# Nanobody substitutions against a Leifsonia YdhG-like domain-containing protein

Target sequence: MARGVEADTVEEYLDRIGEPFSAALRTVRDRIVELLPEAEQVISYRVPVFRYHGRGLIGLSATAKECSLLLMSPPAAAALDGTLSEGSFSGATLHFPPDAPLGVDTLRTIIAYRVAEAAR

Starting nanobody (VHH): QLQLVESGGGLVQAGGSLRLSCTASGSTFGAGWFRQGPGKEREFVAYIIVGIDITMYADSVKGRFTISRDNAKNTLYLQMNSLKSEDTAVYYCAAVPANSPSVKLVWGKGTRVTVSS

In silico complex, binder last:
Amino acid sequence: MARGVEADTVEEYLDRIGEPFSAALRTVRDRIVELLPEAEQVISYRVPVFRYHGRGLIGLSATAKECSLLLMSPPAAAALDGTLSEGSFSGATLHFPPDAPLGVDTLRTIIAYRVAEAAR
Amino acid sequence: QLQLVESGGGLVQAGGSLRLSCTASGSTFGAGWFRQGPGKEREFVAYIIVGIDITMYADSVKGRFTISRDNAKNTLYLQMNSLKSEDTAVYYCAAVPANSPSVKLVWGKGTRVTVSS
């Protein structure tokens, strides 16, 4: 069951997500910022989204059960499914538990793929 | 810091083949090819992520182009077969340095490919 969250900024969204999910999402958000510091953080589709050169690359969300990284690319998800050491795919979404936030190596692989896919 | 030098471009007849090379001054995490045709925006062609053996191709080149690497030489290749006039472009190598904390692409200066009919 998805949580109802109304937020205009990524920081507001993260403030409104309950623990332990908020801390886990902040950890992943900070890792993404280090990997792609030029990305703009916006609210799109009611969740945090990282935009790069005018395109949404990835997003973050949480439910009452788990955290999610949204790849926002079905082809990228299909290509990466079965190659990562953490998380589990459902469509274009990579799910992870709040006590095991996605690591830098996983995020680097995903973001590098999405950056190359979207580069102009 | 990372330097990328493309080579292998030239004039080729439609239906022909050409092999591009890109030599990097150091190790890369991921590397690929992009191209910019006359009057067009630069577009993705092919990419490979080292270590997990993942490749991806633009739909327009699938089945005709093959990306590969020689890790010992820090060299990336693009084998281009069944070339069409639409493949005429400046081809750019781009890569993520292995020692970089970020995934920003570093770009080469390009090599020109002209496909004549």

The site centres on the target helix running from Arg108 to Glu117, flanked by target Leu35 on one side and Leu80 and Thr83 on the other. Numbering is sequential along each chain rather than by antibody convention, and residues belong to the binder unless identified as the target's.

All structures and binding outcomes here are computed predictions, and none has been measured. Each trial is compared with the parent sequence, the best design up to that point, and its substitutions are carried forward only where stated.

## Trial 1: V103E+K104R

Val103 makes a backbone hydrogen bond with target Leu35 and sits against target Arg108, Ile111 and Ala112, while Lys104 forms a salt bridge with target Glu38. If this pair is tested, it should come out far behind the parent sequence. No reliable binding mode emerges, plausibly because glutamate brings charge into a largely hydrophobic pocket, although Arg104 may contribute.

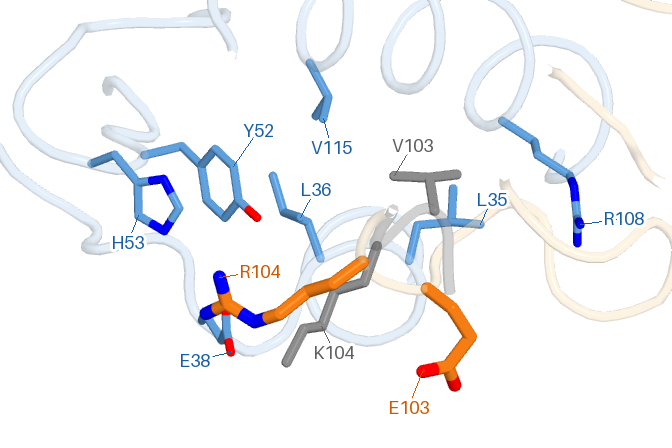
V103E+K104R laid onto the parent's pose near target Leu35, Glu38 and Arg108, with old side chains gray, new ones orange and target residues blue. Throughout, dashed lines are the polar contacts of just the one model drawn; the text counts only contacts that most of the models share.

## Trial 2: F29Y+P97D

Phe29 lies against target Arg108, Thr109 and Ala112, and the Pro97 backbone hydrogen-bonds to that arginine. With these substitutions, the predicted association deteriorates sharply. The binder's placement becomes uncertain. The added hydroxyl may fit poorly against the helix, but its effect is not isolated.

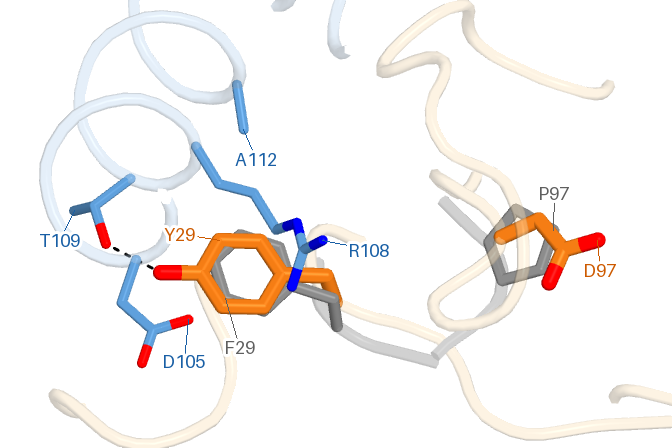
F29Y+P97D beside target Asp105, Arg108, Thr109 and Ala112.

## Trial 3: P97E+V103H

Pro97 and Val103 make backbone hydrogen bonds to target Arg108 and Leu35, respectively. Substituting both greatly reduces predicted affinity. There is no dependable complex to inspect, but histidine is probably too bulky and polar for the valine's pocket.

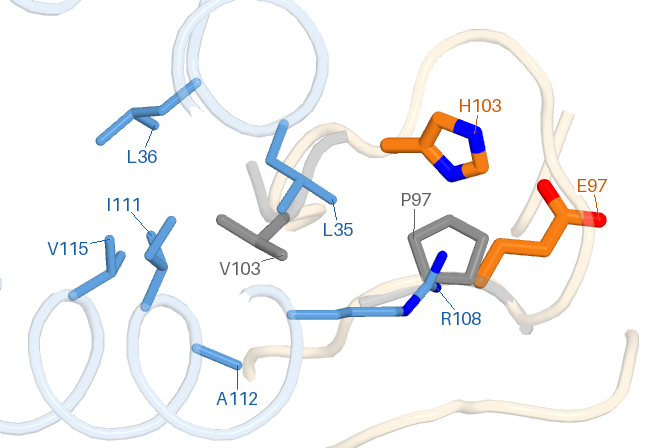
P97E+V103H laid onto the parent's pose near target Leu35, Arg108 and Ile111.

## Trial 4: A98W+S102F

Ala98 grazes target Arg108, and Ser102 rests on target Leu35. If tested, this variant should come out about level with the parent sequence. Trp98 remains marginal, Phe102 also reaches target Pro37, and Val103 shifts its packing from target Leu35 to Val115. Both rings presumably find room at the rim without burying much useful surface.

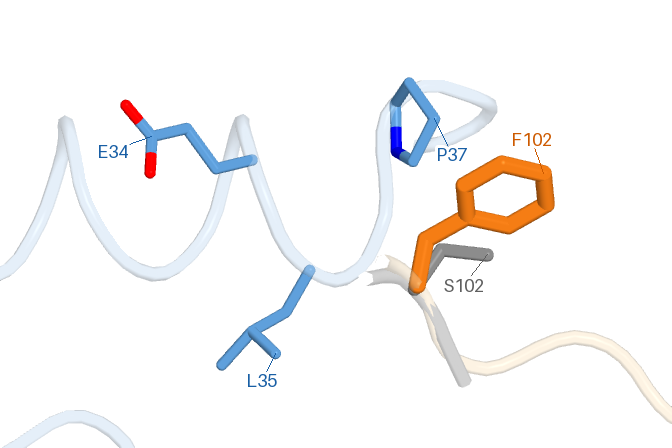
S102F beside target Glu34, Leu35 and Pro37.

## Trial 5: I49L+L105V

Ile49 contacts target Tyr113, and Leu105 contacts target Val115. With this pair, the modelled association weakens severely. No convincing docking remains. Both substitutions preserve hydrophobicity, so branching or reach probably matters at one position or both.

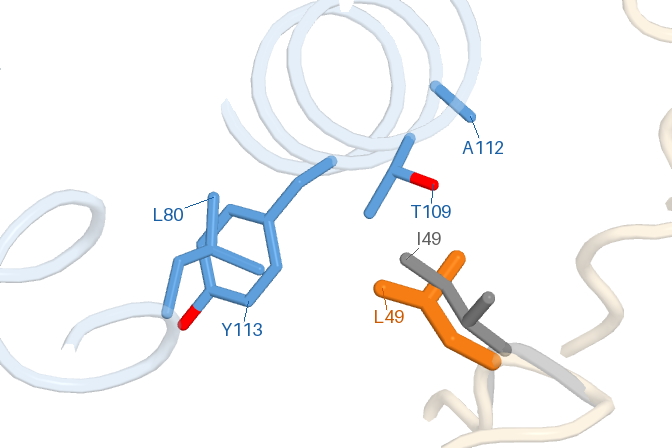
I49L among target Leu80, Thr109, Ala112 and Tyr113.

## Trial 6: I54K+S102T

Ile54 touches target Leu80, Thr83 and Tyr113, while Ser102 touches target Leu35. These substitutions enhance predicted affinity, and the variant becomes the parent sequence. Lys54 keeps only target Thr83, Thr102 adds target Pro37, and Val103 again moves its packing toward target Val115. Threonine's extra methyl may be the useful change, since the lysine gives up packing.

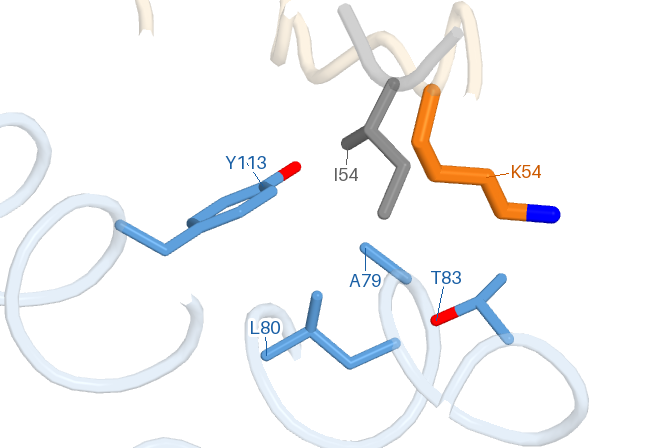
I54K beside target Ala79, Leu80, Thr83 and Tyr113.

## Trial 7: P101S+L105I

Pro101 skims target Glu34, Leu35 and Arg108, and Leu105 rests on target Val115. In a test, this pair should fall far behind the parent sequence. Ser101 stays peripheral, Ile105 keeps its partner, and Phe34 leaves target Ala116 to join Phe44 on target Arg120. These contacts hardly explain the loss; a looser loop or poorly accommodated beta-branching at 105 might.

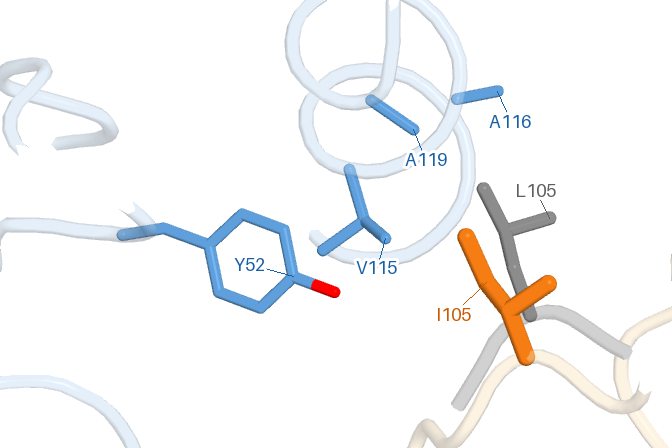
L105I near target Tyr52, Val115, Ala116 and Ala119.

## Trial 8: K54I+M56Y

Lys54 touches target Thr83, while Met56 spans target Pro75, Tyr113 and Glu117. With these changes, the computed association deteriorates. Ile54 adds target Leu80, and Tyr56 hydrogen-bonds to target Glu117 but loses target Pro75. A rigid ring may follow this surface less well than flexible methionine.

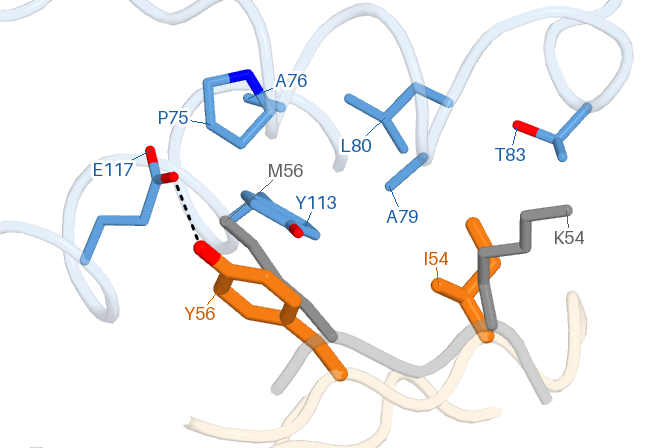
K54I+M56Y with target Pro75, Leu80, Thr83, Tyr113 and Glu117.

## Trial 9: K54M+S100D

Lys54 rests on target Thr83, and Ser100 only brushes target Arg108. The substitutions strongly reduce predicted affinity. Yet Met54 adds target Ala79, Leu80 and Tyr113, and the backbones of Pro97, Ala98 and Asp100 hydrogen-bond to target Arg108. The contacts do not account for this result, though desolvating the aspartate could be costly.

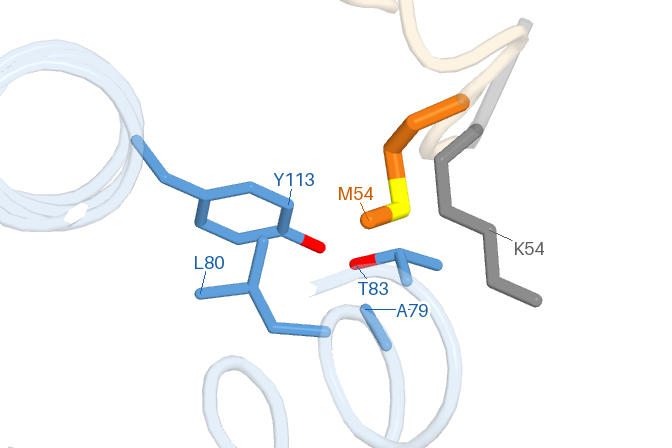
K54M against target Ala79, Leu80, Thr83 and Tyr113.

## Trial 10: K54I+P97D

Lys54 contacts target Thr83, while Pro97 now has no consistent partner. If this pair is tested, it should come out ahead of the parent sequence, so both substitutions are carried forward. Ile54 covers target Ala79, Thr83 and Tyr113, and the Asp97 backbone hydrogen-bonds to target Arg108. Restored hydrophobic packing and a negative charge near arginine could each help. The tolerance of Asp97 also points to F29Y as the likelier problem in trial 2.

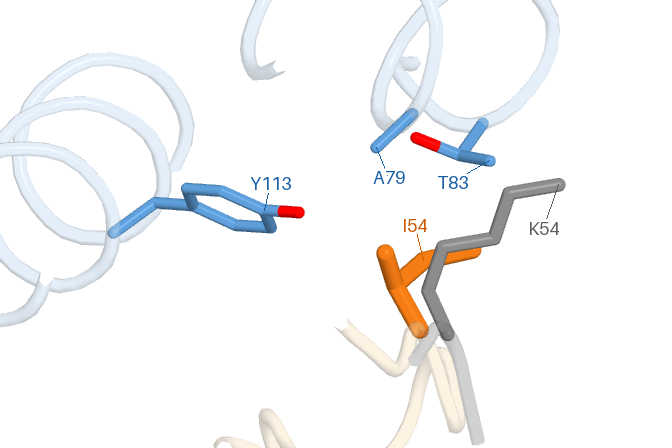
K54I against target Ala79, Thr83 and Tyr113.

## Trial 11: M56R+P101H

Met56 lies along target Tyr113 and Glu117, and Pro101 grazes target Glu34 and Leu35. With this pair, association is predicted to weaken. Arg56 keeps its partners and forms a salt bridge with target Glu117, His101 meets target Glu34, and Ile54 adds target Leu80. The salt bridge may not repay its desolvation cost, or the loop may miss proline's rigidity.

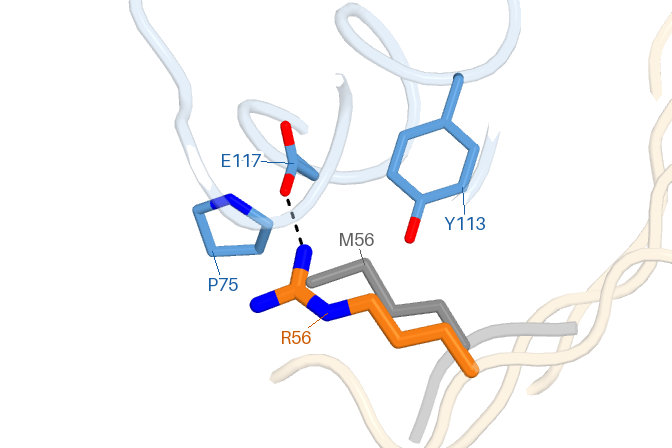
M56R beside target Pro75, Tyr113 and Glu117.

## Trial 12: Y47N+I54L

Tyr47 covers target Ala112 and Ala116, while Ile54 touches target Ala79, Thr83 and Tyr113. These substitutions sharply lower modelled affinity. Asn47 scarcely reaches target Ala116, Leu54 trades target Thr83 for Leu80, and Arg42 loses a hydrogen bond to the backbone of target Arg120. The small target alanines probably need a large side chain to cover them, although Leu54 may share the blame.

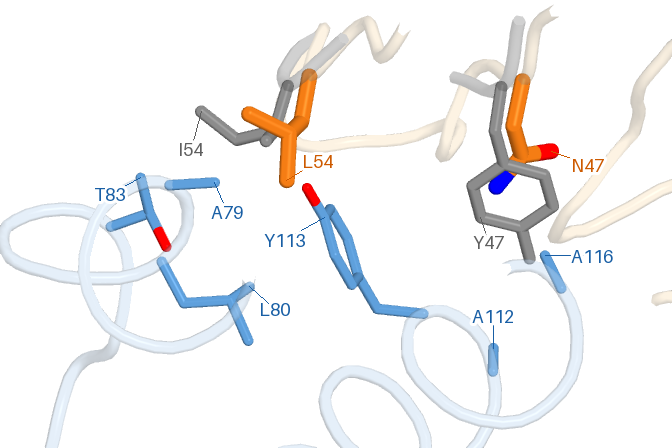
Y47N+I54L with target Leu80, Thr83, Ala112 and Ala116.

## Trial 13: D97A+L105E

Asp97 hydrogen-bonds through its backbone to target Arg108, and Leu105 sits on target Val115. If tested, this variant should trail the parent sequence by a wide margin. The binder can no longer be placed reliably. A carboxylate facing valine is the likelier cause, perhaps compounded by removing the charge at 97.

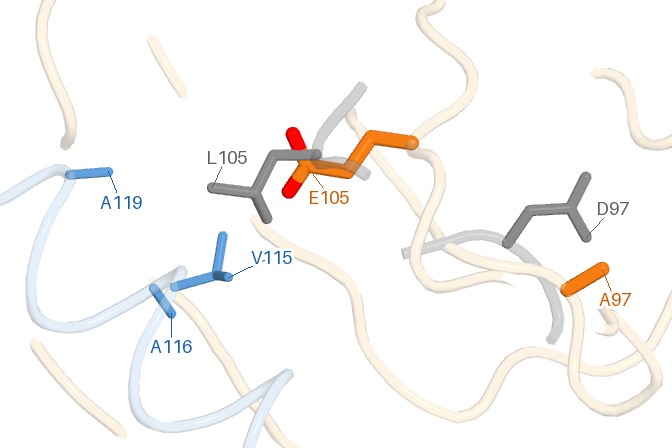
D97A+L105E with target Val115, Ala116 and Ala119.

## Trial 14: A98V+V103F

The Ala98 backbone hydrogen-bonds to target Arg108, while Val103 bonds to target Leu35 and nestles among target Ile111, Ala112 and Val115. With these substitutions, the computed association deteriorates drastically. No well-defined complex results. Phenylalanine probably overfills the pocket, especially as position 98 accepts tryptophan in trial 4.

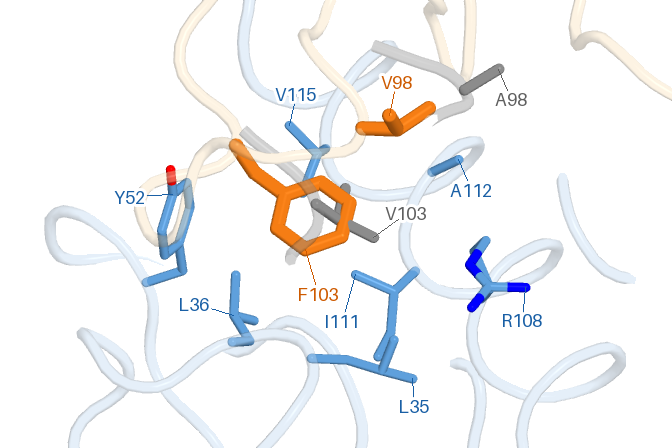
A98V+V103F near target Leu35, Arg108, Ile111 and Val115.

## Trial 15: A31I+I49N

Ala31 has no persistent contact with the target, and Ile49 touches target Thr109 and Tyr113. The pair raises predicted affinity and joins the parent sequence. Asn49 stays against target Tyr113 and adds a backbone hydrogen bond to it, while Ile54 stops packing on that ring. Phe44 gains target Glu117, and Met56 gains target Ala76. Ile31 still lacks a steady partner, so any contribution is probably indirect, perhaps through reseating this face of the binder.

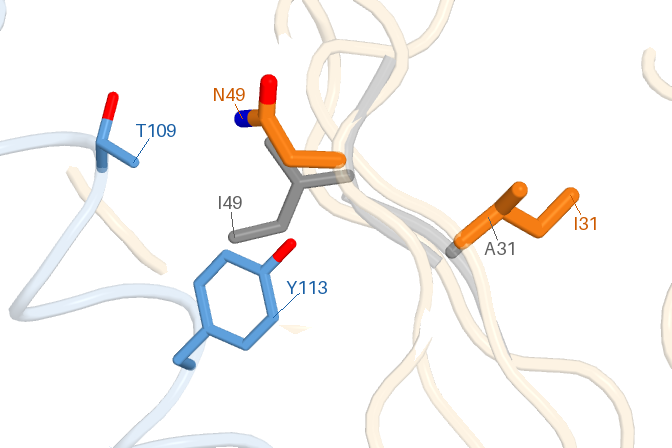
A31I+I49N with target Thr109 and Tyr113.

## Trial 16: P101V+T102Y

Pro101 lightly contacts target Glu34, Leu35 and Arg108, and Thr102 rests on target Pro37. In a test, this pair should finish roughly level with the parent sequence. Val101 remains peripheral and Tyr102 keeps target Pro37, again suggesting spare room at the rim. Proline looks dispensable at 101, which shifts suspicion in trial 7 toward L105I.

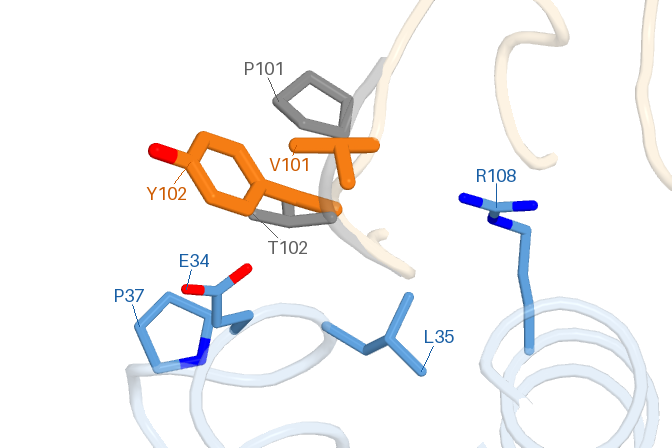
P101V+T102Y beside target Glu34, Leu35, Pro37 and Arg108.

## Trial 17: N49I+V103I

Asn49 engages target Tyr113, and Val103 occupies the pocket beside target Leu35. With these substitutions, the predicted association seems to hold. Ile103 keeps the backbone hydrogen bond and adds target Arg108, while Ile49 keeps its packing but loses its hydrogen bond. Nearby, Ile54 regains target Tyr113 and Tyr47 loses target Ala112, among other shifts. The pocket apparently accepts one more carbon, although opposing effects could be cancelling.

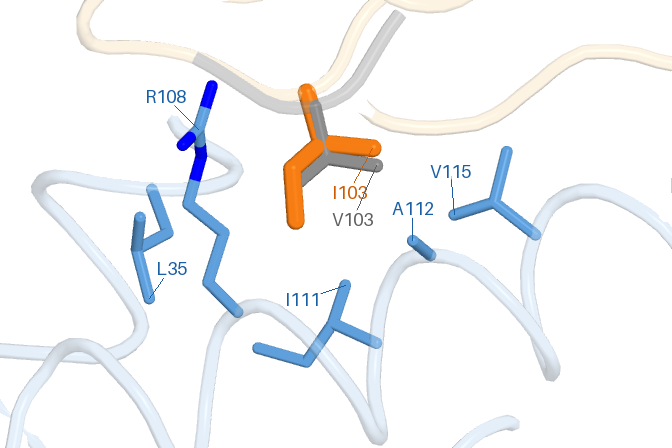
V103I among target Leu35, Arg108, Ile111, Ala112 and Val115.

## Trial 18: F29L+S100Y

Phe29 covers target Arg108, Thr109 and Ala112, and the Ser100 backbone hydrogen-bonds to that arginine. The substitutions greatly reduce expected affinity. Leu29 reaches only target Arg108, and Tyr100 makes no lasting contact, though Ile54 regains target Tyr113. Losing the ring's broad face and losing the hydrogen bond could both contribute.

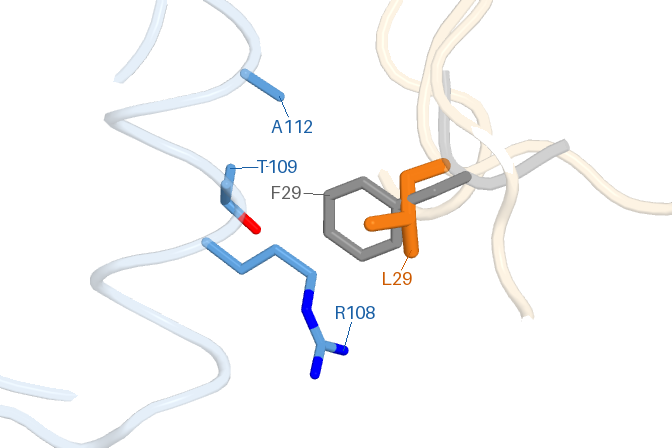
F29L against target Arg108, Thr109 and Ala112.

## The resulting design

The best design is that of trial 15, which is predicted to bind far better than the start. It carries A31I+I49N+P97D+S102T, with position 54 back at isoleucine.

Final sequence: QLQLVESGGGLVQAGGSLRLSCTASGSTFGIGWFRQGPGKEREFVAYINVGIDITMYADSVKGRFTISRDNAKNTLYLQMNSLKSEDTAVYYCAAVDANSPTVKLVWGKGTRVTVSS

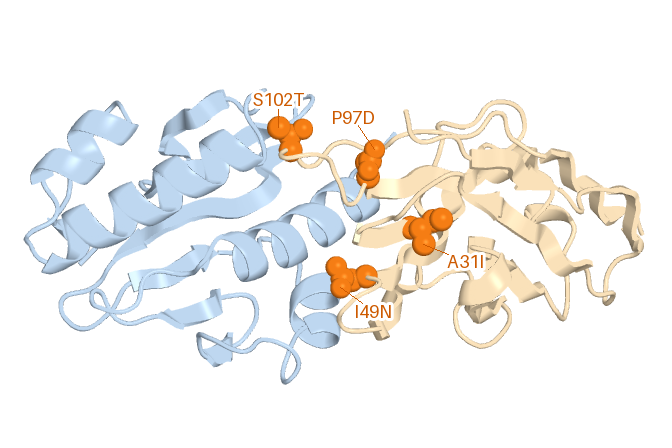
The final complex, with the target pale blue, the binder pale orange and side chains that differ from the start as orange spheres.

## What this target wants from a binder

The predictions favor closely fitted hydrophobic side chains along the target helix, though paired substitutions make each single-position preference an inference. Phe29 covers target Arg108, Thr109 and Ala112, Tyr47 covers target Ala112, Tyr113 and Ala116, and Leu105 meets target Val115. Phe34 and Trp107, which are never varied, pack around target Ala119. Position 103 suits valine or isoleucine, with its backbone hydrogen-bonded to target Leu35.

Around target Tyr113, the favored combination is Asn49, Ile54 and flexible Met56, accompanied by Ile31 away from the contact surface. Aspartate at 97 and serine at 100 suit the loop near target Arg108, while position 102 accepts threonine or an aromatic ring against target Pro37.

The predictions argue against charged or aromatic residues at 103, charged or beta-branched residues at 105, and replacing the rings at 29 and 47. Extra contacts alone are a poor guide, since variants that gain a hydrogen bond or salt bridge to target Glu117 still lose predicted affinity.